The binder covers a patch where a helix of the target lies beside a run of strands and their adjoining loops, offering both nonpolar side chains and exposed backbone. The target is the ribosomal processing cysteine protease Prp from Spirochaetaceae, and the binder is a helical minibinder of 64 residues. Every complex described here is a model, and every binding outcome is a prediction drawn from such models.

Target sequence: MVRASIAAESDGCVRRVEIRGHAGMLQSGGDPVCAAVSVLAKAYALTLTEHPEHRVTGRIDRPGEFLLEIESIGDRGHAQAAGRVLLNGLESIQADQPDHAVIEIVNYTLGK

Starting binder sequence: SPHISDEEASRFFNETIEKLREKGDRRGIREVLEAFLDVAFSDDPEERQRNALFIYRRHEELFN

Modelled complex:
């Protein structure tokens, strides 16, 4: 069972990606649903990180947990397009394999 | 060899990624991100440390 928690702004820009699973979920012969979720998250992270107008941070709180935050978005169209691919992929996985993944999509709100 | 905690690996990752982004080093960004994911998800402590050390060495190269 893999769990992904996605926080997106109202325009579709994904600001936070949290993946929870277990240590070893990406190893060869592991759970293919976990691998698919992880590849989508990695592709999103790479796409935003390599773009000069975005800033991302990553954090590991404990083995089997990964948090990606998009600290600033300078090109909203780029982030919207990348976010759409991520969300469409995750929703497709959840629809096809509801017993193997829990995908939660929530509104991102800036805390004050 | 030094043991690198998850907190230290996260700090080295974030500082290294910011520098690589400034330099436009896309291959470097991919390598460091992939190593960081292996720190998070590998079940072999030795592999986790190898990846954390990879990130640390990249950090040293960029900041020293």
């Amino acid at each position: 069972m893999v769990r992904a928690s996605i926080a997106a702004e109202s325009d579709g820009c994904v600001r936070r990606v949290e993946i929870r699973g277990h240590a070893g979920m990406l190893q060869s012969g592991g759970d293919p649903v976990c691998a698919a979720v992880s590849v989508l998250a990695k592709a999103y992270a790479l796409t935003l990180t390599e773009h000069p107008e975005h800033r991302v941070t990553g954090r590991i709180d404990r083995p089997g947990e990964f948090l990606l935050e998009i600290e600033s978005i300078g090109d909203r169209g780029h982030a919207q397009a990348a976010g759409r691919v991520l969300l469409n992929g995750l929703e497709s996985i959840q629809a096809d394999q509801p017993d193997h993944a829990v995908i939660e999509i929530v509104n991102y709100t800036l805390g004050k | 060899s030094p043991h690198i905690s998850d907190e230290e690996a996260s700090r080295f990752f974030n500082e290294t990624i910011e520098k690589l982004r400034e330099k436009g080093d896309r291959r470097g960004i991919r390598e460091v991100l992939e190593a960081f994911l292996d720190v998070a998800f590998s079940d072999d402590p030795e592999e986790r440390q190898r990846n954390a050390l990879f990130i640390y060495r990249r950090h040293e190269e960029l900041f020293n």

Mutations are always in the binder. Each design is made from and compared with the template, the best design so far, initially the starting binder.

## Design 1

Q: What do E18D and R21Y, in the binder's first helix, do?

A: Predicted affinity increases. D18 keeps the salt bridge to target R55. Y21 hydrogen-bonds to the backbone of target H54 and V56 instead of P52, and removes a positive charge beside R55, which may help here. This design becomes the template.

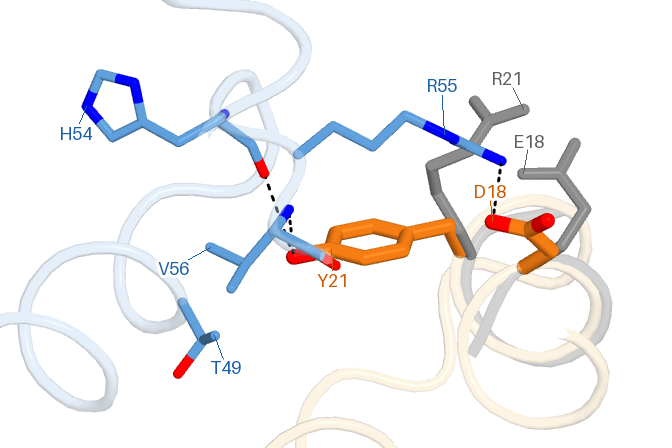
R21Y and E18D near target H54, R55 and V56, with old side chains gray, new ones orange and target residues blue. Dashes in these pictures mark polar contacts in a single prediction; the description keeps to bonds found in a majority of the models.

## Design 2

Q: How does Y21F fare with R48E, in the third helix?

A: Computed binding holds steady, and the template stays. Lacking the hydroxyl, F21 loses the backbone hydrogen bonds but rests against target T49, H54 and R55, so those bonds seem dispensable. Binder position 48 has little contact either way.

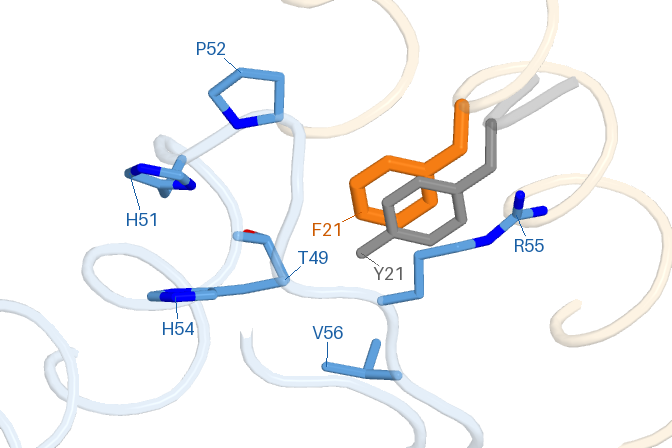
Y21F beside target T49, H54, R55 and V56.

## Design 3

Q: What follows from R30H and F41L, in the second helix?

A: The design is expected to be a weaker binder. F41 nestles among target I19, H22, M25, S38, A41 and F66, whereas the smaller leucine reaches only S38. H30 still meets target L46, making the lost ring the likelier cause.

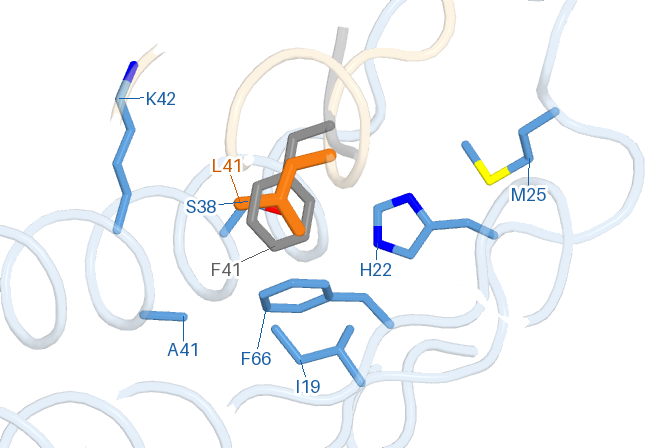
F41L among target I19, H22, S38 and F66.

## Design 4

Q: What about E34D with F41Y?

A: Computed binding goes down. D34 gains a salt bridge to target K42, but Y41 retains only target S38 and F66 as partners. The added hydroxyl may fit poorly in this largely nonpolar pocket.

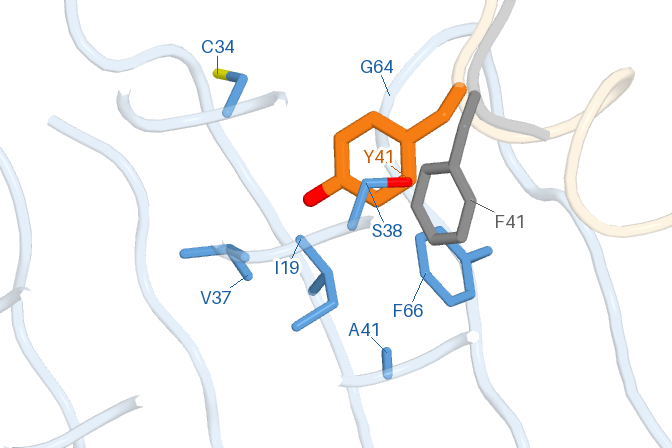
F41Y among target I19, S38, A41 and F66.

## Design 5

Q: How do Y21Q and R48F affect the complex?

A: They are predicted to destabilize it greatly. Q21 keeps the hydrogen bond to target V56 but loses H54, while F48 settles against target I60 and P63. The binder also shifts, rearranging contacts along its first helix, so neither mutation can be singled out.

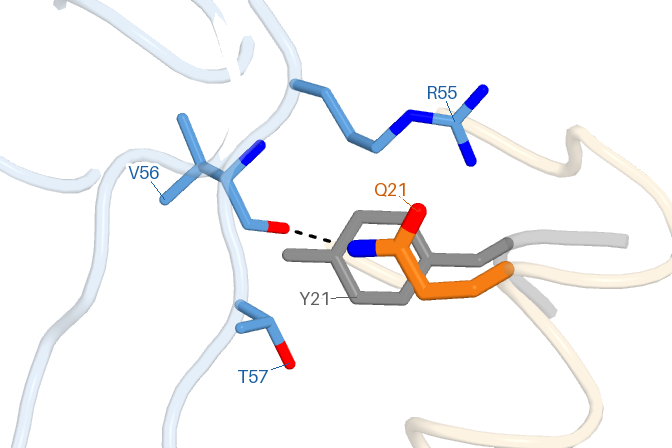
Y21Q near target R55, V56 and T57, with the old binder laid onto the new pose.

## Design 6

Q: What happens when L33I accompanies F41L?

A: Predicted affinity decreases sharply. L41 again touches only target S38. In the middle of the second helix, I33 trades target L46 for V56; its branching close to the backbone may add to the cost.

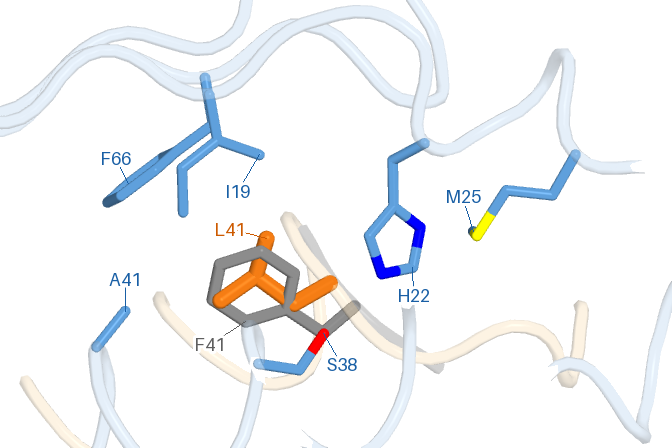
F41L facing target I19, H22, M25, S38 and F66.

## Design 7

Q: What is the effect of L33E and E34K?

A: Computed binding goes down steeply. E33 hydrogen-bonds to the backbone of target V56, a bond that binder Y21 loses, and gives up packing against target A45 and L46. K34 remains peripheral, so a charge buried by the target helix is the plausible penalty.

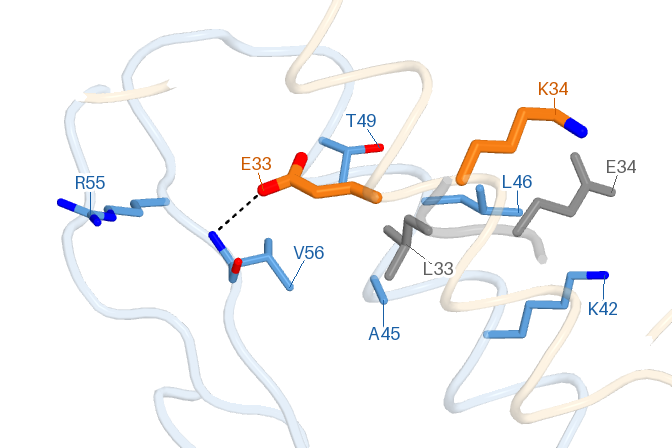
L33E and E34K near target A45, L46, T49 and V56.

## Design 8

Q: And L33A with E34R?

A: This is expected to be a stronger binder. A33 touches only target T49, and R34 merely grazes target L46. Binder I17 and Y21 gain contacts with T49, though the D18 salt bridge and Y21's bond to target H54 go. Alanine may let the helices settle differently, but the charge reversal could also contribute. Both mutations enter the template.

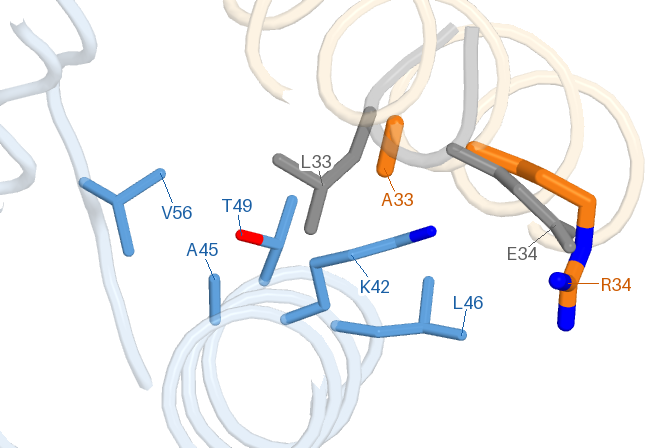
L33A and E34R opposite target A45, L46 and T49.

## Design 9

Q: What comes of R26L and A40M, in the second helix?

A: Predicted affinity decreases greatly. The binder cannot be placed reliably, so its new contacts are unknown. In the template, R26 lies against target P52 and A40 against target I60 and F66, where methionine may lack room.

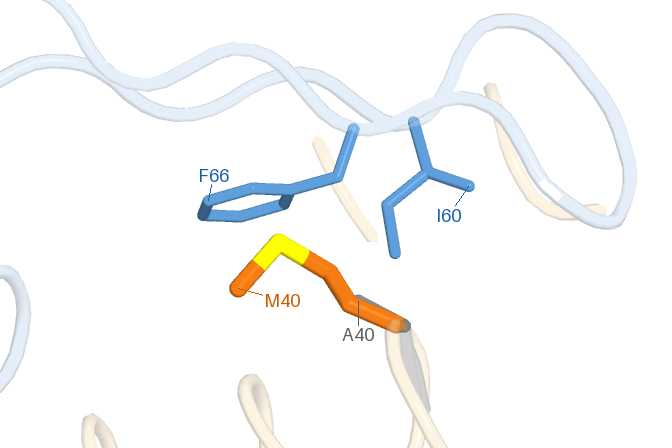
A40M by target I60 and F66, with the variant laid onto the template's pose.

## Design 10

Q: How does the binder respond to L37F and A40S?

A: Computed binding goes down. F37 keeps leucine's partners and adds target L68, while S40 loses the backbone hydrogen bond to target H22. Either extra bulk or a hydroxyl beside nonpolar groups could disturb the fit.

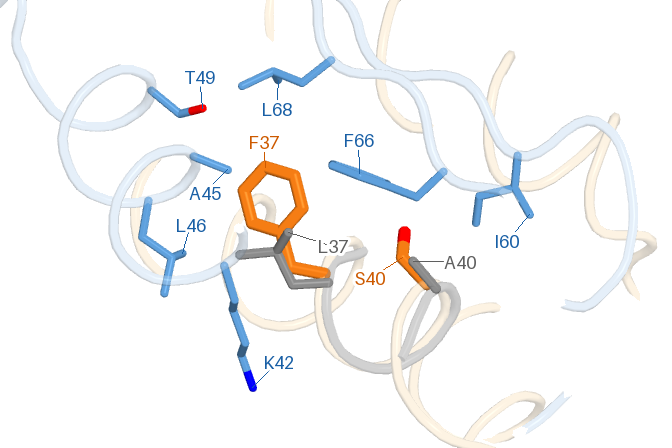
L37F and A40S near target L46, I60, F66 and L68.

## Design 11

Q: What do D18E and Y21R, which restore the starting residues, do now?

A: They are predicted to stabilize the complex. E18 recovers the salt bridge to target R55. R21 hydrogen-bonds to the backbone of target T49 and H54, without its earlier close approach to R55. The opposite swap is favored in Design 1, suggesting that the preference depends on binder positions 33 and 34. This becomes the template.

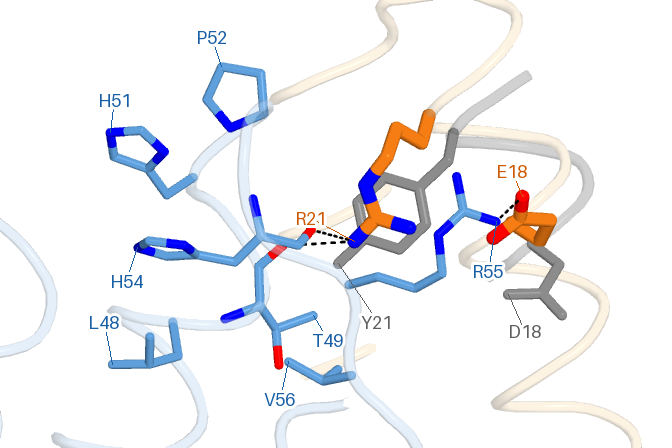
Y21R and D18E beside target T49, H54 and R55.

## Design 12

Q: Where does E18D with F41L lead?

A: The design is expected to be a much weaker binder. D18 preserves the salt bridge, but L41 loses target I19, H22 and F66, again pointing to an underfilled pocket.

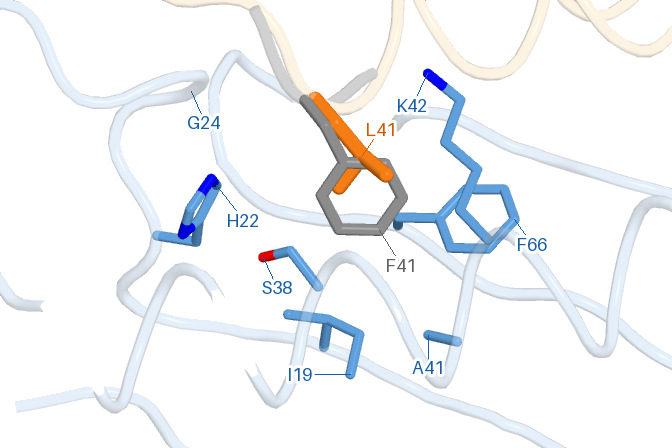
F41L among target I19, H22, S38, K42 and F66.

## Design 13

Q: What results from L37E and R48Y?

A: Predicted affinity decreases by a wide margin. L37 covers target K42, A45, L46 and F66; E37 packs against K42 alone and hydrogen-bonds to the L46 backbone. Y48 makes no lasting contact, so placing a charge on this nonpolar patch probably explains the loss.

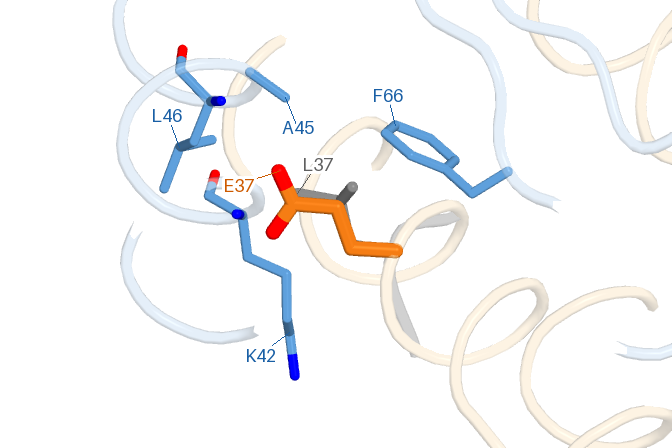
L37E opposite target K42, A45, L46 and F66.

## Design 14

Q: How do F13A and F36I fare?

A: The pair is predicted to destabilize the complex. A13 no longer reaches target G58, and I36 keeps target I60 but loses G58, R59 and F66. Glycine leaves the strand's surface open, and large rings likely cover it better.

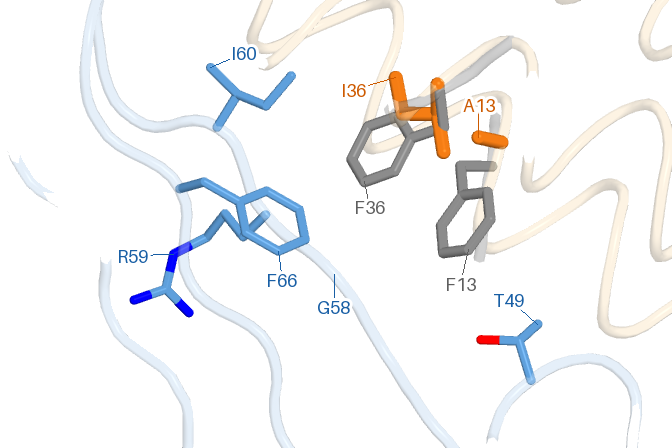
F36I and F13A over target G58, R59, I60 and F66.

## Design 15

Q: What do T16S and D38N bring?

A: Predicted affinity is essentially unchanged, and the template stays. Binder position 16 has no stable contact. N38 gives up a salt bridge to target K42, which apparently contributes little.

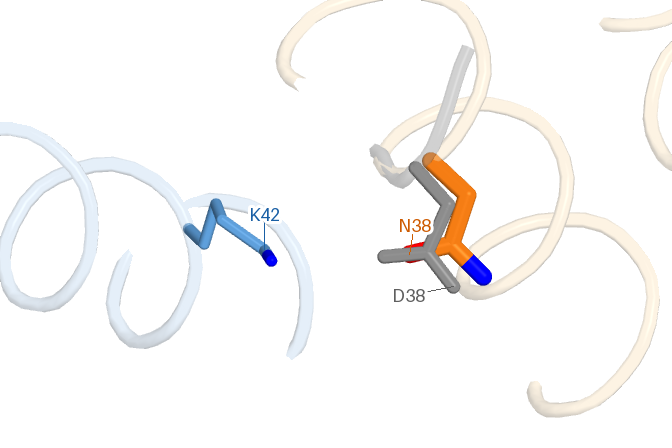
D38N beside target K42.

## Design 16

Q: What happens with I29R and R34V?

A: Computed binding stays level, so neither is kept. R29 adds hydrogen bonds to the backbone of target T49 and E50, and V34 meets target L46. Binder R21 loses its own backbone bonds, so gains and losses may cancel.

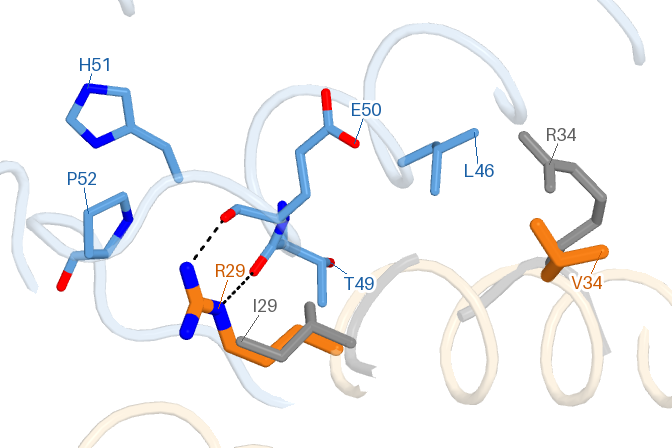
I29R and R34V near target L46, T49, E50 and P52.

## Design 17

Q: How about E18N with the loop mutation D43Y?

A: The design is expected to bind about as well as the template, which stays. Y43 leans on target L26 as aspartate does. N18 loses the salt bridge to target R55, suggesting that it is not essential.

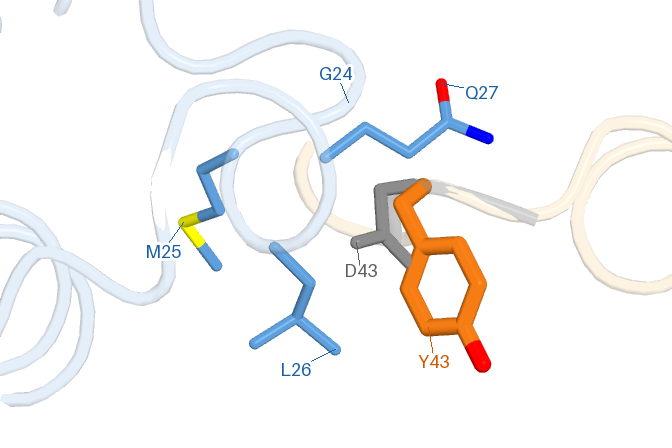
D43Y near target M25, L26 and Q27.

## Design 18

Q: What is the outcome of R30K and F36Y?

A: Predicted affinity hardly moves, and the template stays. K30 remains at the margin. Y36 still covers target G58, I60 and F66 and adds hydrogen bonds to the G58 and R59 backbone, which may accommodate its hydroxyl.

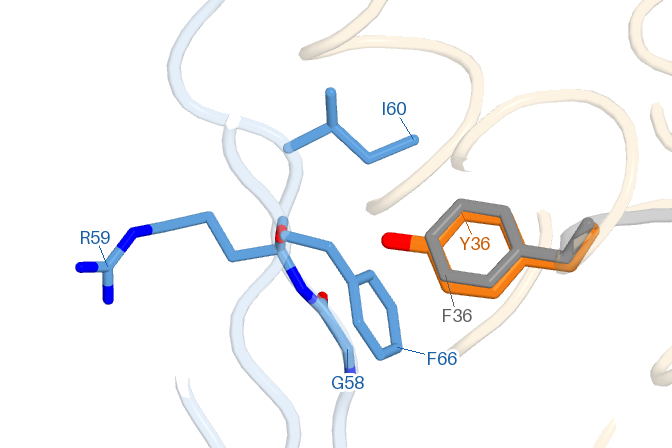
F36Y over target G58, R59, I60 and F66.

## What this target wants

Design 11 is the best overall and is expected to be a much stronger binder than the start. It differs only by L33A and E34R, whose separate effects are untested.

Final binder sequence: SPHISDEEASRFFNETIEKLREKGDRRGIREVARAFLDVAFSDDPEERQRNALFIYRRHEELFN

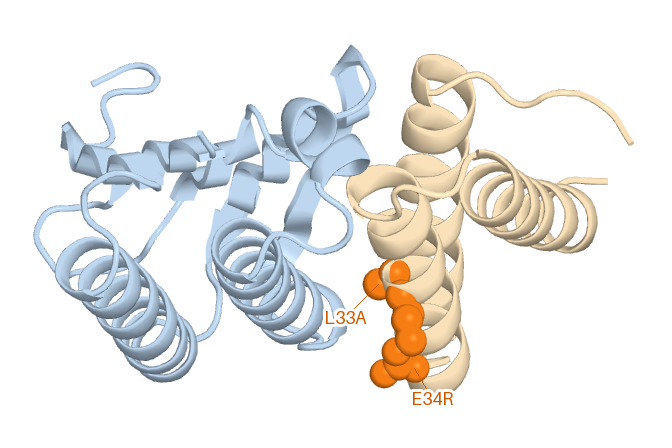
The final complex, with the target pale blue, the binder pale orange and the L33A and E34R side chains as orange spheres.

The predictions favor a nonpolar face on the binder's second helix. It has phenylalanine at 41 for the pocket around target I19, H22 and F66, leucine at 37 against the target helix, and phenylalanine or tyrosine at 36 over target G58 and I60. Alanine is favored at binder position 40, and also at 33 when paired with R34.

On the first helix, the favored model keeps F13 over target G58, while binder S10, N14 and R21 hydrogen-bond to the target's backbone. The preferred pair at 18 and 21 appears to depend on its surroundings, and the salt bridges from binder E18 and D38 look optional.

The predictions disfavor designs with leucine or tyrosine at 41, glutamate at 33 or 37, methionine or serine at 40, or both rings removed from 13 and 36. Because mutations come in pairs, these warnings are inferences, best supported at position 41.